# Shaping a nanobody against an archaeal eL8/eL30 family protein

The target is an archaeal protein with a ribosomal protein eL8/eL30/eS12/Gadd45 domain. Its binding site consists of a short strand, neighbouring loops and parts of two helices.

Target sequence: MPEASQLAKILKDSMKGGKYLLGAKEVVSGMKGSRVILCTKSLPPRLGARVRSEAQRQEVPVVDLKATSSELARMLGRPFRVSVIALRSLGENELKQLQR

Starting nanobody: QVQLQESGGGTVQPGGSLKLSCSAAPELMSSLKNVGWFRQAPGQEREFVAGINLESGSTYYADSVKGRFTISRDNAMNAVYLQMNSVKAEDTAVYYCAAMRLYFPVAKAELYAYWGQGTQVTVSS

The predicted pose of the binder on its target:
Amino acid sequence: MPEASQLAKILKDSMKGGKYLLGAKEVVSGMKGSRVILCTKSLPPRLGARVRSEAQRQEVPVVDLKATSSELARMLGRPFRVSVIALRSLGENELKQLQR
Amino acid sequence: QVQLQESGGGTVQPGGSLKLSCSAAPELMSSLKNVGWFRQAPGQEREFVAGINLESGSTYYADSVKGRFTISRDNAMNAVYLQMNSVKAEDTAVYYCAAMRLYFPVAKAELYAYWGQGTQVTVSS
């Protein structure tokens, strides 16, 4: 997995212009066309299974982050935990970096 | 950089069998979601051969190899194998092991972050 600062940079850059979805329900219902789904290790197994099942159907890549939902919220400057993100914009190099 | 290592390539007669192996350090192997085999013949584009999901054990095959090739894993050896049976001249290629920490899709080479150096398989008449 990328270092926390590198993950934060990827997220900041890729989330510009509102090209993202936050939360398991929003991601499951709206992931079509997304470049990647990021799942935190805080994501409950049942919700994770729903996300992966829909991602398989929509052929959207899914990566498991080592970050917790609290760590992700802090990176995003959000006052609430974020357990799942769909990124609608992301480059191929950044997608490979998310696998490090 | 931790990498994948292929072995088992060589020359085989049509109708024969060959077993390719792909291994990685235990730390990398434990983090991977999918391992795939791709191949490239001279003058052709790289193509997907077979893939395996390391969590579910689900396997995937290109139509050209279904029924002849089998992909499997060995947890104790930290290895993934490609058993090639009933080989044909058109199976001649460099075979690459590849891996990713992504779940889907399995057959898209551009999603694979880890690649071996390749092993030559030659089917001689």

Numbering runs sequentially along each chain, without an antibody scheme. The nanobody begins by laying its CDR3 loop against target Val62 on the strand and the helical residues Arg52 and Gln99. All structures and binding changes here are a model's predictions, not experimental observations.

Every replacement is in the nanobody, and each variant is compared with the parent, the best design up to that point.

## 1. Positions 34 and 107

Problem: What do p.Asn34Thr in CDR1 and p.Ala107Gly in CDR3 do together?

Solution: Computed binding goes down sharply, and the variant has no reliable placement on the target. Neither original residue makes a lasting contact, so contacts do not explain the loss.

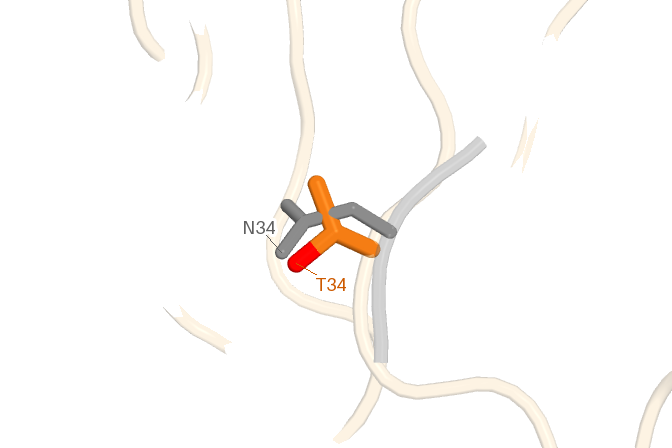
The p.Asn34Thr replacement, with the old side chain gray and the new one orange; target residues, blue in these close-ups, are too distant to appear. Each close-up shows one of several predicted models, with close polar atoms joined by dashes; only those that persist from model to model count as bonds in the text.

## 2. Positions 34, 53 and 113

Problem: How does p.Asn34Thr fare with p.Asn53Ile in CDR2 and p.Ala113Leu in CDR3?

Solution: There is a predicted gain, making this the parent. Only position 113 consistently touches the target, resting against Gln99 before and after. Leucine's larger nonpolar surface may help, though its share is not isolated. Elsewhere, the nanobody adds packing against target Gln56, Pro61 and Asp64 while losing hydrogen bonds to the backbone of target Gln99 and Arg100.

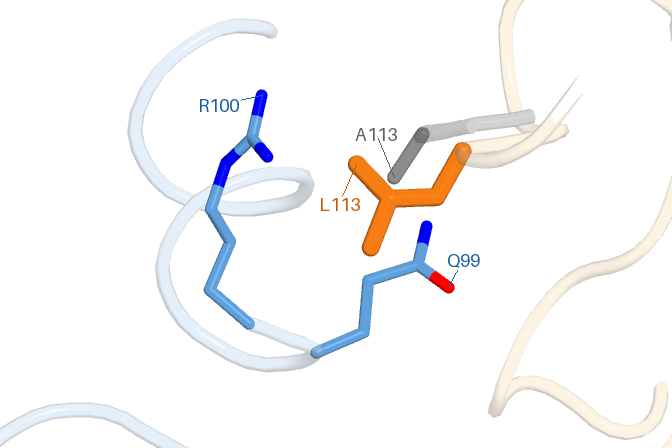
The p.Ala113Leu replacement beside target Gln99 and Arg100.

## 3. Positions 105, 111 and 113

Problem: What follows from p.Pro105Leu, p.Leu111Phe and p.Leu113Thr, all in CDR3?

Solution: The trio is predicted to diminish binding greatly, leaving the complex uncertain. In the parent, nanobody Pro105 lies against target Glu59 and Pro61, while both leucines meet target Gln99. Changing three contacting shapes at once may spoil the loop's fit.

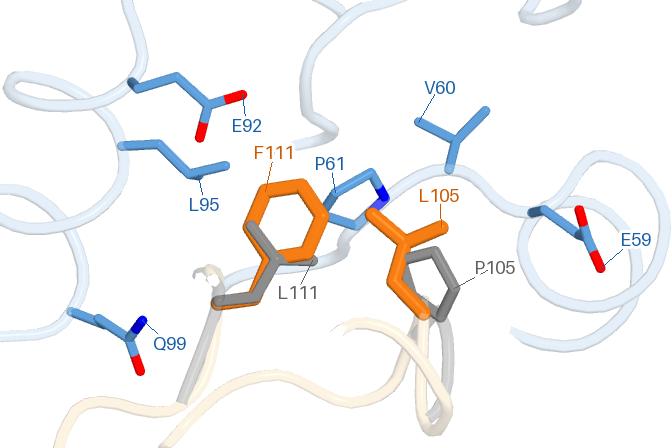
The p.Leu111Phe and p.Pro105Leu replacements overlaid on the parent's pose, near target Glu59, Pro61, Leu95 and Gln99.

## 4. Positions 107 and 110

Problem: What happens when p.Ala107Gly joins p.Glu110Ser in CDR3?

Solution: Computed binding holds about level, and the parent stays. Position 107 still has no regular partner, and the new serine only grazes target Glu92 and Lys96. Both replacements from variant 1 have now been tolerated in other company.

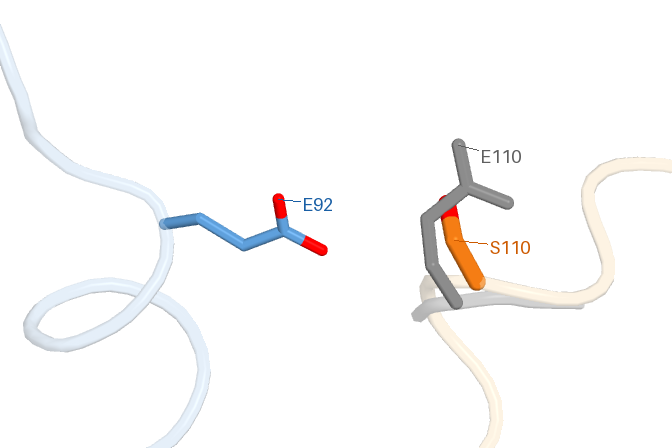
The p.Glu110Ser replacement near target Glu92.

## 5. Positions 105 and 110

Problem: How does p.Glu110Ser behave alongside p.Pro105Arg?

Solution: A large predicted loss results, with no dependable binding arrangement. The nanobody gives up the proline that sits against target Glu59 and Pro61. Proline also restrains the backbone, so this combination may unsettle CDR3.

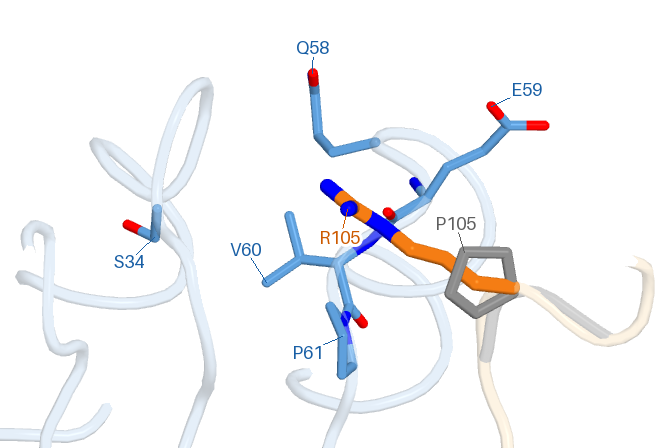
The p.Pro105Arg replacement overlaid on the parent's pose, near target Glu59, Val60 and Pro61.

## 6. Positions 33, 104 and 108

Problem: What comes of p.Lys33Asn in CDR1 with p.Phe104Gln and p.Lys108His in CDR3?

Solution: Computed binding goes down steeply, and the model cannot settle on a pose. The parent's Lys33 forms a salt bridge with target Asp64, and its Phe104 leans on target Arg52, Ala55 and Gln56; its Lys108 has no stable contact. Trading that aromatic ring for a polar amide is one plausible cause.

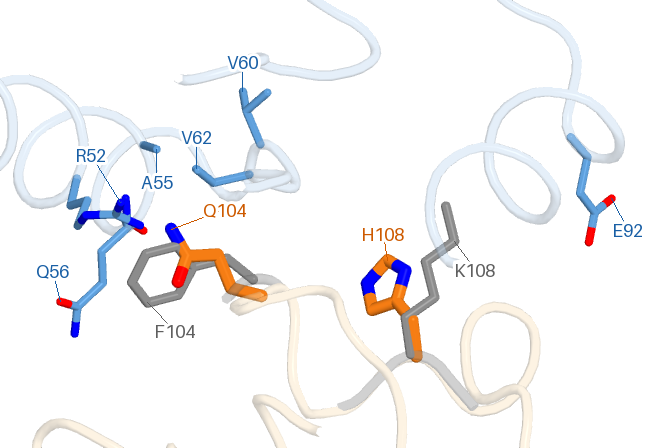
The p.Phe104Gln and p.Lys108His replacements, with target Arg52, Ala55, Gln56 and Glu92.

## 7. Positions 102 and 111

Problem: What is the effect of p.Leu102Tyr and p.Leu111Pro in CDR3?

Solution: The predicted loss is severe, and no convincing complex emerges. Nanobody Leu102 nestles among target Pro61, Val63, Leu95 and Gln99, where tyrosine may be too bulky. Proline at 111 could also distort a backbone that hydrogen-bonds to target Gln99.

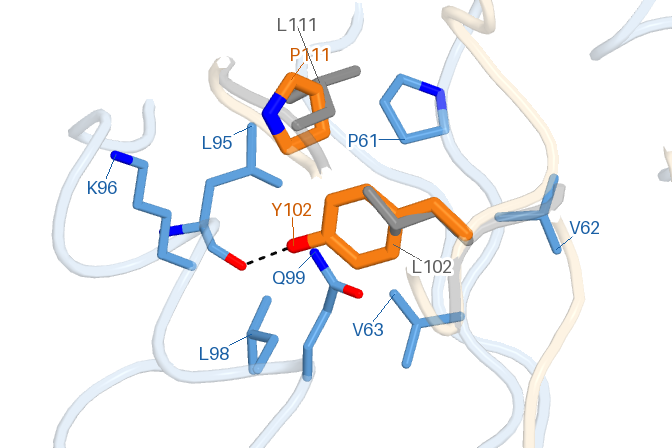
The p.Leu102Tyr and p.Leu111Pro replacements, with target Pro61, Val63, Leu95 and Gln99.

## 8. Positions 105 and 106

Problem: How does p.Pro105Arg fare with its CDR3 neighbour p.Val106Thr?

Solution: This pair is predicted to boost binding and carries forward. Arginine lies against target Gln56, while threonine, like the valine before it, makes no lasting contact. Nanobody Phe104 picks up target Val60 and Pro61, and nanobody Glu55 gains a salt bridge to target Arg52, although nanobody Tyr60 loses target Gln56. Given variant 5, arginine's effect seems to depend on the accompanying replacement.

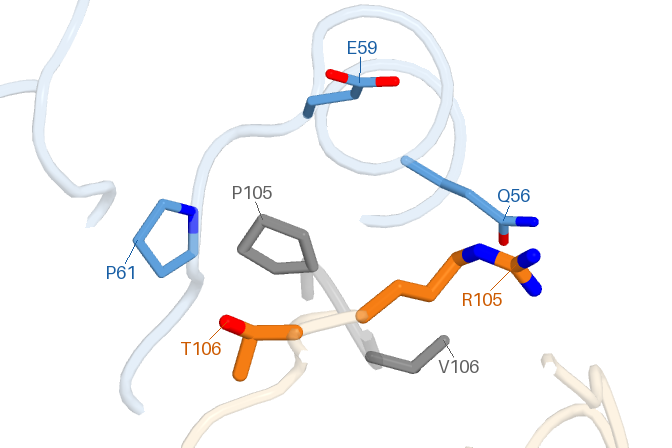
The p.Pro105Arg and p.Val106Thr replacements, with target Gln56, Glu59 and Pro61.

## 9. Positions 102 and 103

Problem: What do p.Leu102Tyr and p.Tyr103Glu do in CDR3?

Solution: Computed binding goes down a long way, with the pose left unresolved. The parent's Tyr103 rests on target Arg52 and Val62 and pairs backbone to backbone with the latter. Glutamate might be repelled by nearby target Asp64, and tyrosine at 102 may again crowd its site.

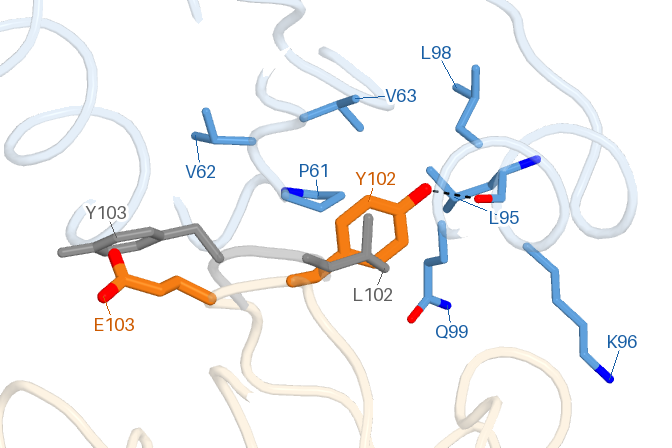
The p.Leu102Tyr and p.Tyr103Glu replacements, with target Val62, Val63, Leu95 and Gln99.

## 10. Positions 105, 108 and 111

Problem: Where do p.Arg105Thr, p.Lys108Arg and p.Leu111Ser lead?

Solution: They bring a major predicted loss and no trustworthy placement. Threonine may be too short to reach target Gln56 as arginine does. Serine could in principle keep position 111's backbone hydrogen bond to target Gln99, but offers little nonpolar bulk to support the loop.

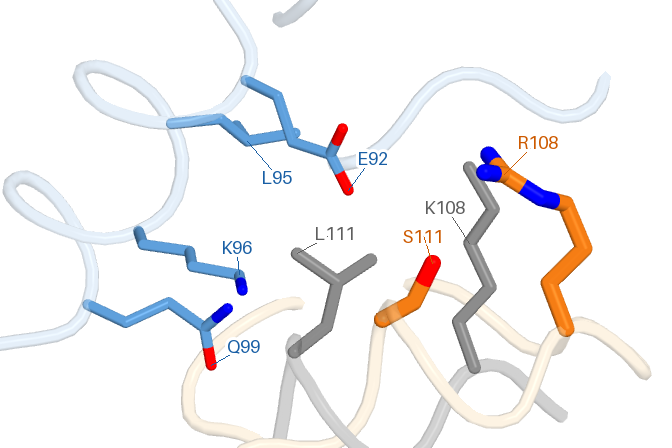
The p.Leu111Ser and p.Lys108Arg replacements, with target Glu92, Leu95, Lys96 and Gln99.

## 11. Positions 102 and 103

Problem: How does the nanobody respond to p.Leu102Ile with p.Tyr103Arg?

Solution: Binding is predicted to diminish greatly. Isoleucine keeps the contacts with target Leu95 and Gln99 and adds Val63. Arginine preserves the backbone pairing and forms a salt bridge with target Asp64, but brings positive charge close to target Arg52. That repulsion, and the loss of nanobody Glu55's bridge to the same residue, may outweigh the new contacts.

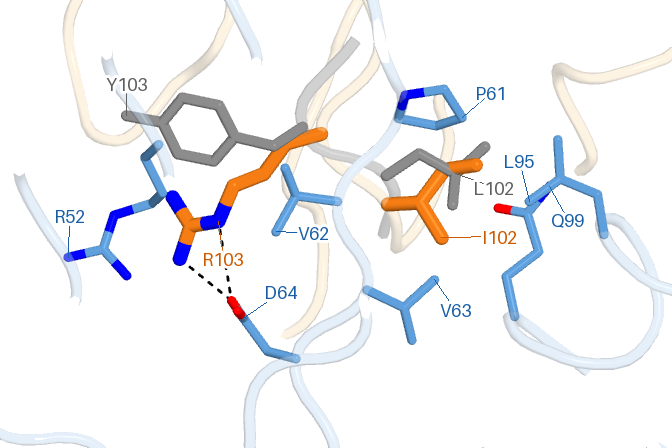
The p.Tyr103Arg and p.Leu102Ile replacements, with target Arg52, Val62, Asp64 and Leu95.

## 12. Positions 102 and 113

Problem: What results from p.Leu102Val and p.Leu113Lys?

Solution: The predicted loss is large, and the nanobody's position becomes uncertain. Both leucines touch target Gln99 in the parent, with Leu102 also meeting target Leu95. Valine has less reach, and lysine adds positive charge near target Lys96 and Arg100; either could hurt.

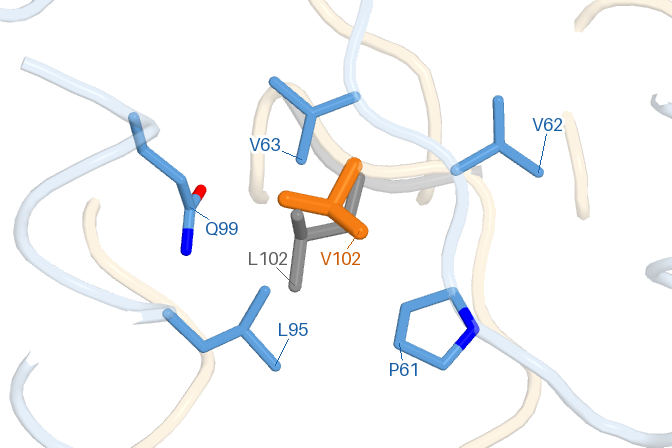
The p.Leu102Val replacement among target Pro61, Val63, Leu95 and Gln99.

## 13. Positions 58, 103 and 105

Problem: What does p.Ser58Asn in CDR2 do with p.Tyr103Phe and p.Arg105Ile?

Solution: Computed binding goes down substantially. Asparagine turns a faint touch on target Gln56 into a hydrogen bond, and phenylalanine retains tyrosine's contacts. However, isoleucine loses arginine's hold on target Gln56, and nanobody Phe104 leaves target Val60. These losses may matter more, though the replacements cannot be separated.

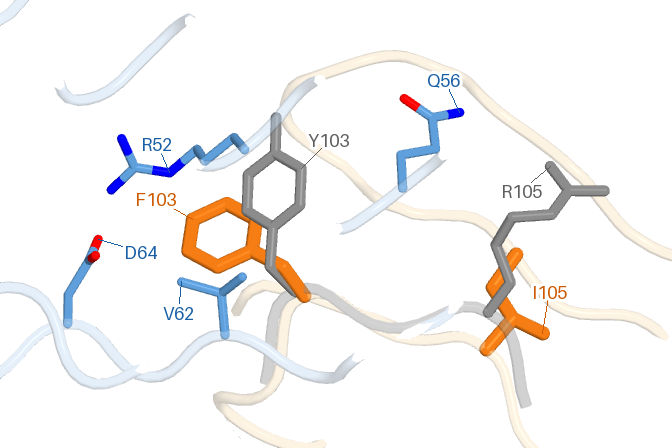
The p.Tyr103Phe and p.Arg105Ile replacements, with target Arg52, Gln56, Val62 and Asp64.

## 14. Positions 28 and 110

Problem: What happens with p.Leu28Phe in CDR1 and p.Glu110Ser?

Solution: Computed binding goes up, and this variant becomes the parent. Nanobody Glu110 now sits near another negative charge, target Glu92; serine swaps that repulsion for a hydrogen bond. Nanobody Leu111 also settles against target Glu92. Position 28 makes no sustained contact but could act indirectly, and since serine brought no predicted gain in variants 4 and 5, its benefit probably depends on context.

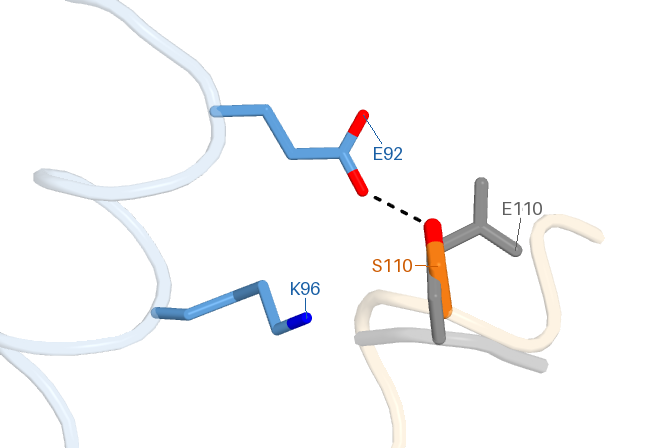
The p.Glu110Ser replacement beside target Glu92 and Lys96.

## 15. Positions 104, 113 and 114

Problem: How do p.Phe104Tyr, p.Leu113Tyr and p.Tyr114Gln affect CDR3?

Solution: Together they are predicted to diminish binding sharply. Tyrosine at 104 keeps target Glu59, Val60 and Pro61, while tyrosine at 113 retains target Gln99 but exchanges Lys96 for Arg100. Position 114 loses only a marginal touch, and nanobody Glu55 stops packing against target Arg52. These modest shifts do not clearly explain so large a drop.

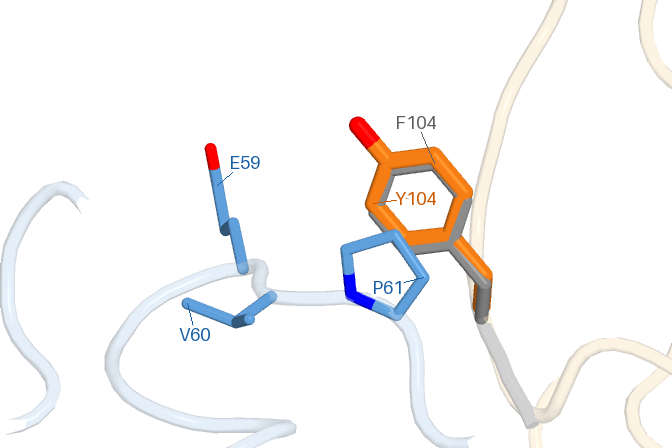
The p.Phe104Tyr replacement against target Glu59, Val60 and Pro61.

## 16. Positions 105 and 113

Problem: What follows from p.Arg105Asn with p.Leu113Gly?

Solution: A heavy predicted loss follows, without a credible pose. Glycine removes the side chain lying against target Lys96 and Gln99, and asparagine shortens the one reaching target Gln56. The loop probably loses support on both helices.

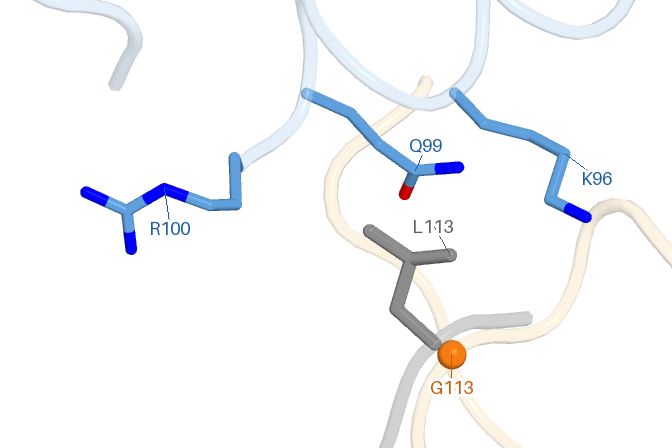
The p.Leu113Gly replacement near target Lys96, Gln99 and Arg100.

## 17. Positions 33 and 55

Problem: What do p.Lys33Asn in CDR1 and p.Glu55Gln in CDR2 change?

Solution: Predicted binding is essentially unchanged, so the parent is kept. Salt bridges to target Asp64 and Arg52 become hydrogen bonds from asparagine and glutamine, respectively. Removing the lysine's charge near target Arg52 may offset the lost attraction.

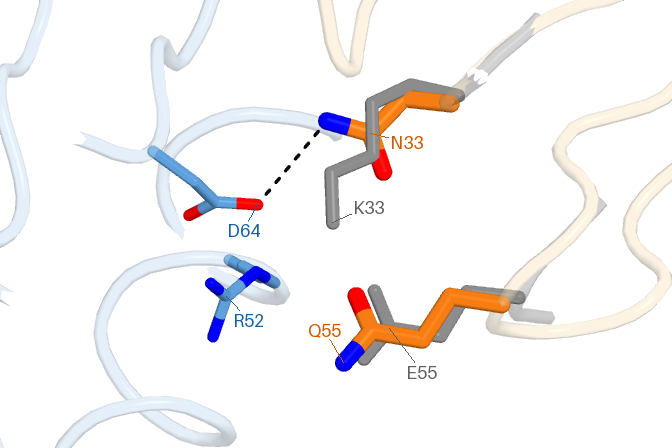
The p.Lys33Asn and p.Glu55Gln replacements, with target Arg52 and Asp64.

## 18. Positions 103 and 108

Problem: How does p.Tyr103Ile fare with p.Lys108Tyr?

Solution: Computed binding barely moves, and the parent remains. Isoleucine loses target Arg52 but keeps both packing and backbone pairing with target Val62. At 108, tyrosine replaces the parent's salt bridge to target Glu92 with a hydrogen bond and packing. Neither the ring at 103 nor the charge at 108 appears essential in this combination.

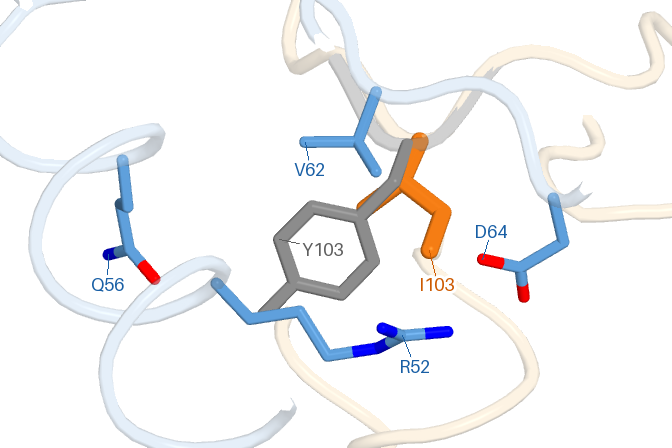
The p.Tyr103Ile replacement, with target Arg52, Gln56, Val62 and Asp64.

## What this target wants from a binder

Variant 14 is the best overall, with a confidently modelled interface and a large predicted gain over the start. It carries p.Leu28Phe, p.Asn34Thr, p.Asn53Ile, p.Pro105Arg, p.Val106Thr, p.Glu110Ser and p.Ala113Leu.

Final nanobody: QVQLQESGGGTVQPGGSLKLSCSAAPEFMSSLKTVGWFRQAPGQEREFVAGIILESGSTYYADSVKGRFTISRDNAMNAVYLQMNSVKAEDTAVYYCAAMRLYFRTAKASLYLYWGQGTQVTVSS

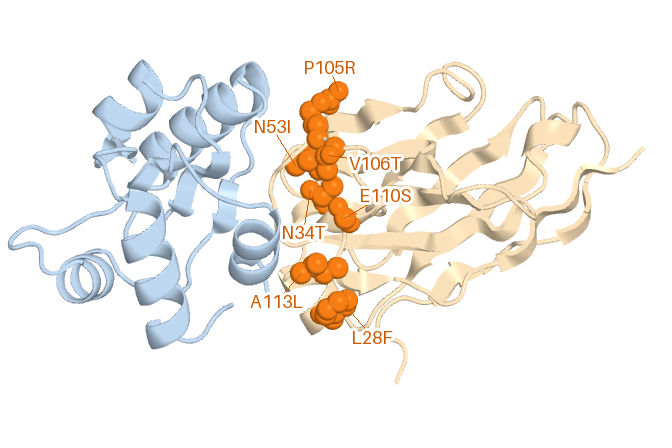
The final complex, with the target pale blue, the nanobody pale orange and side chains that differ from the start as orange spheres.

The predictions favor an interface carried by CDR3. Nanobody Tyr103 pairs its backbone with target Val62, and an uncharged, hydrophobic side chain seems suitable there. Phe104 covers the target loop from Glu59 to Pro61, while the long Arg105 reaches target Gln56. Nanobody leucines 102, 111 and 113 lie along the target helix bearing Leu95, Lys96 and Gln99, and the backbones of nanobody Arg101 and Leu111 hydrogen-bond to that glutamine.

Around the edges, the predictions favor polar partners: nanobody positions 33 and 55 for target Asp64 and Arg52, whether as complementary charges or neutral amides, and positions 108 and 110 as hydrogen-bond donors for target Glu92.

They argue against charge at nanobody position 103, an acid at 110, and replacing Phe104, Arg105 or the three leucines. Every variant tested several replacements together, so these preferences are inferences rather than single-residue rules.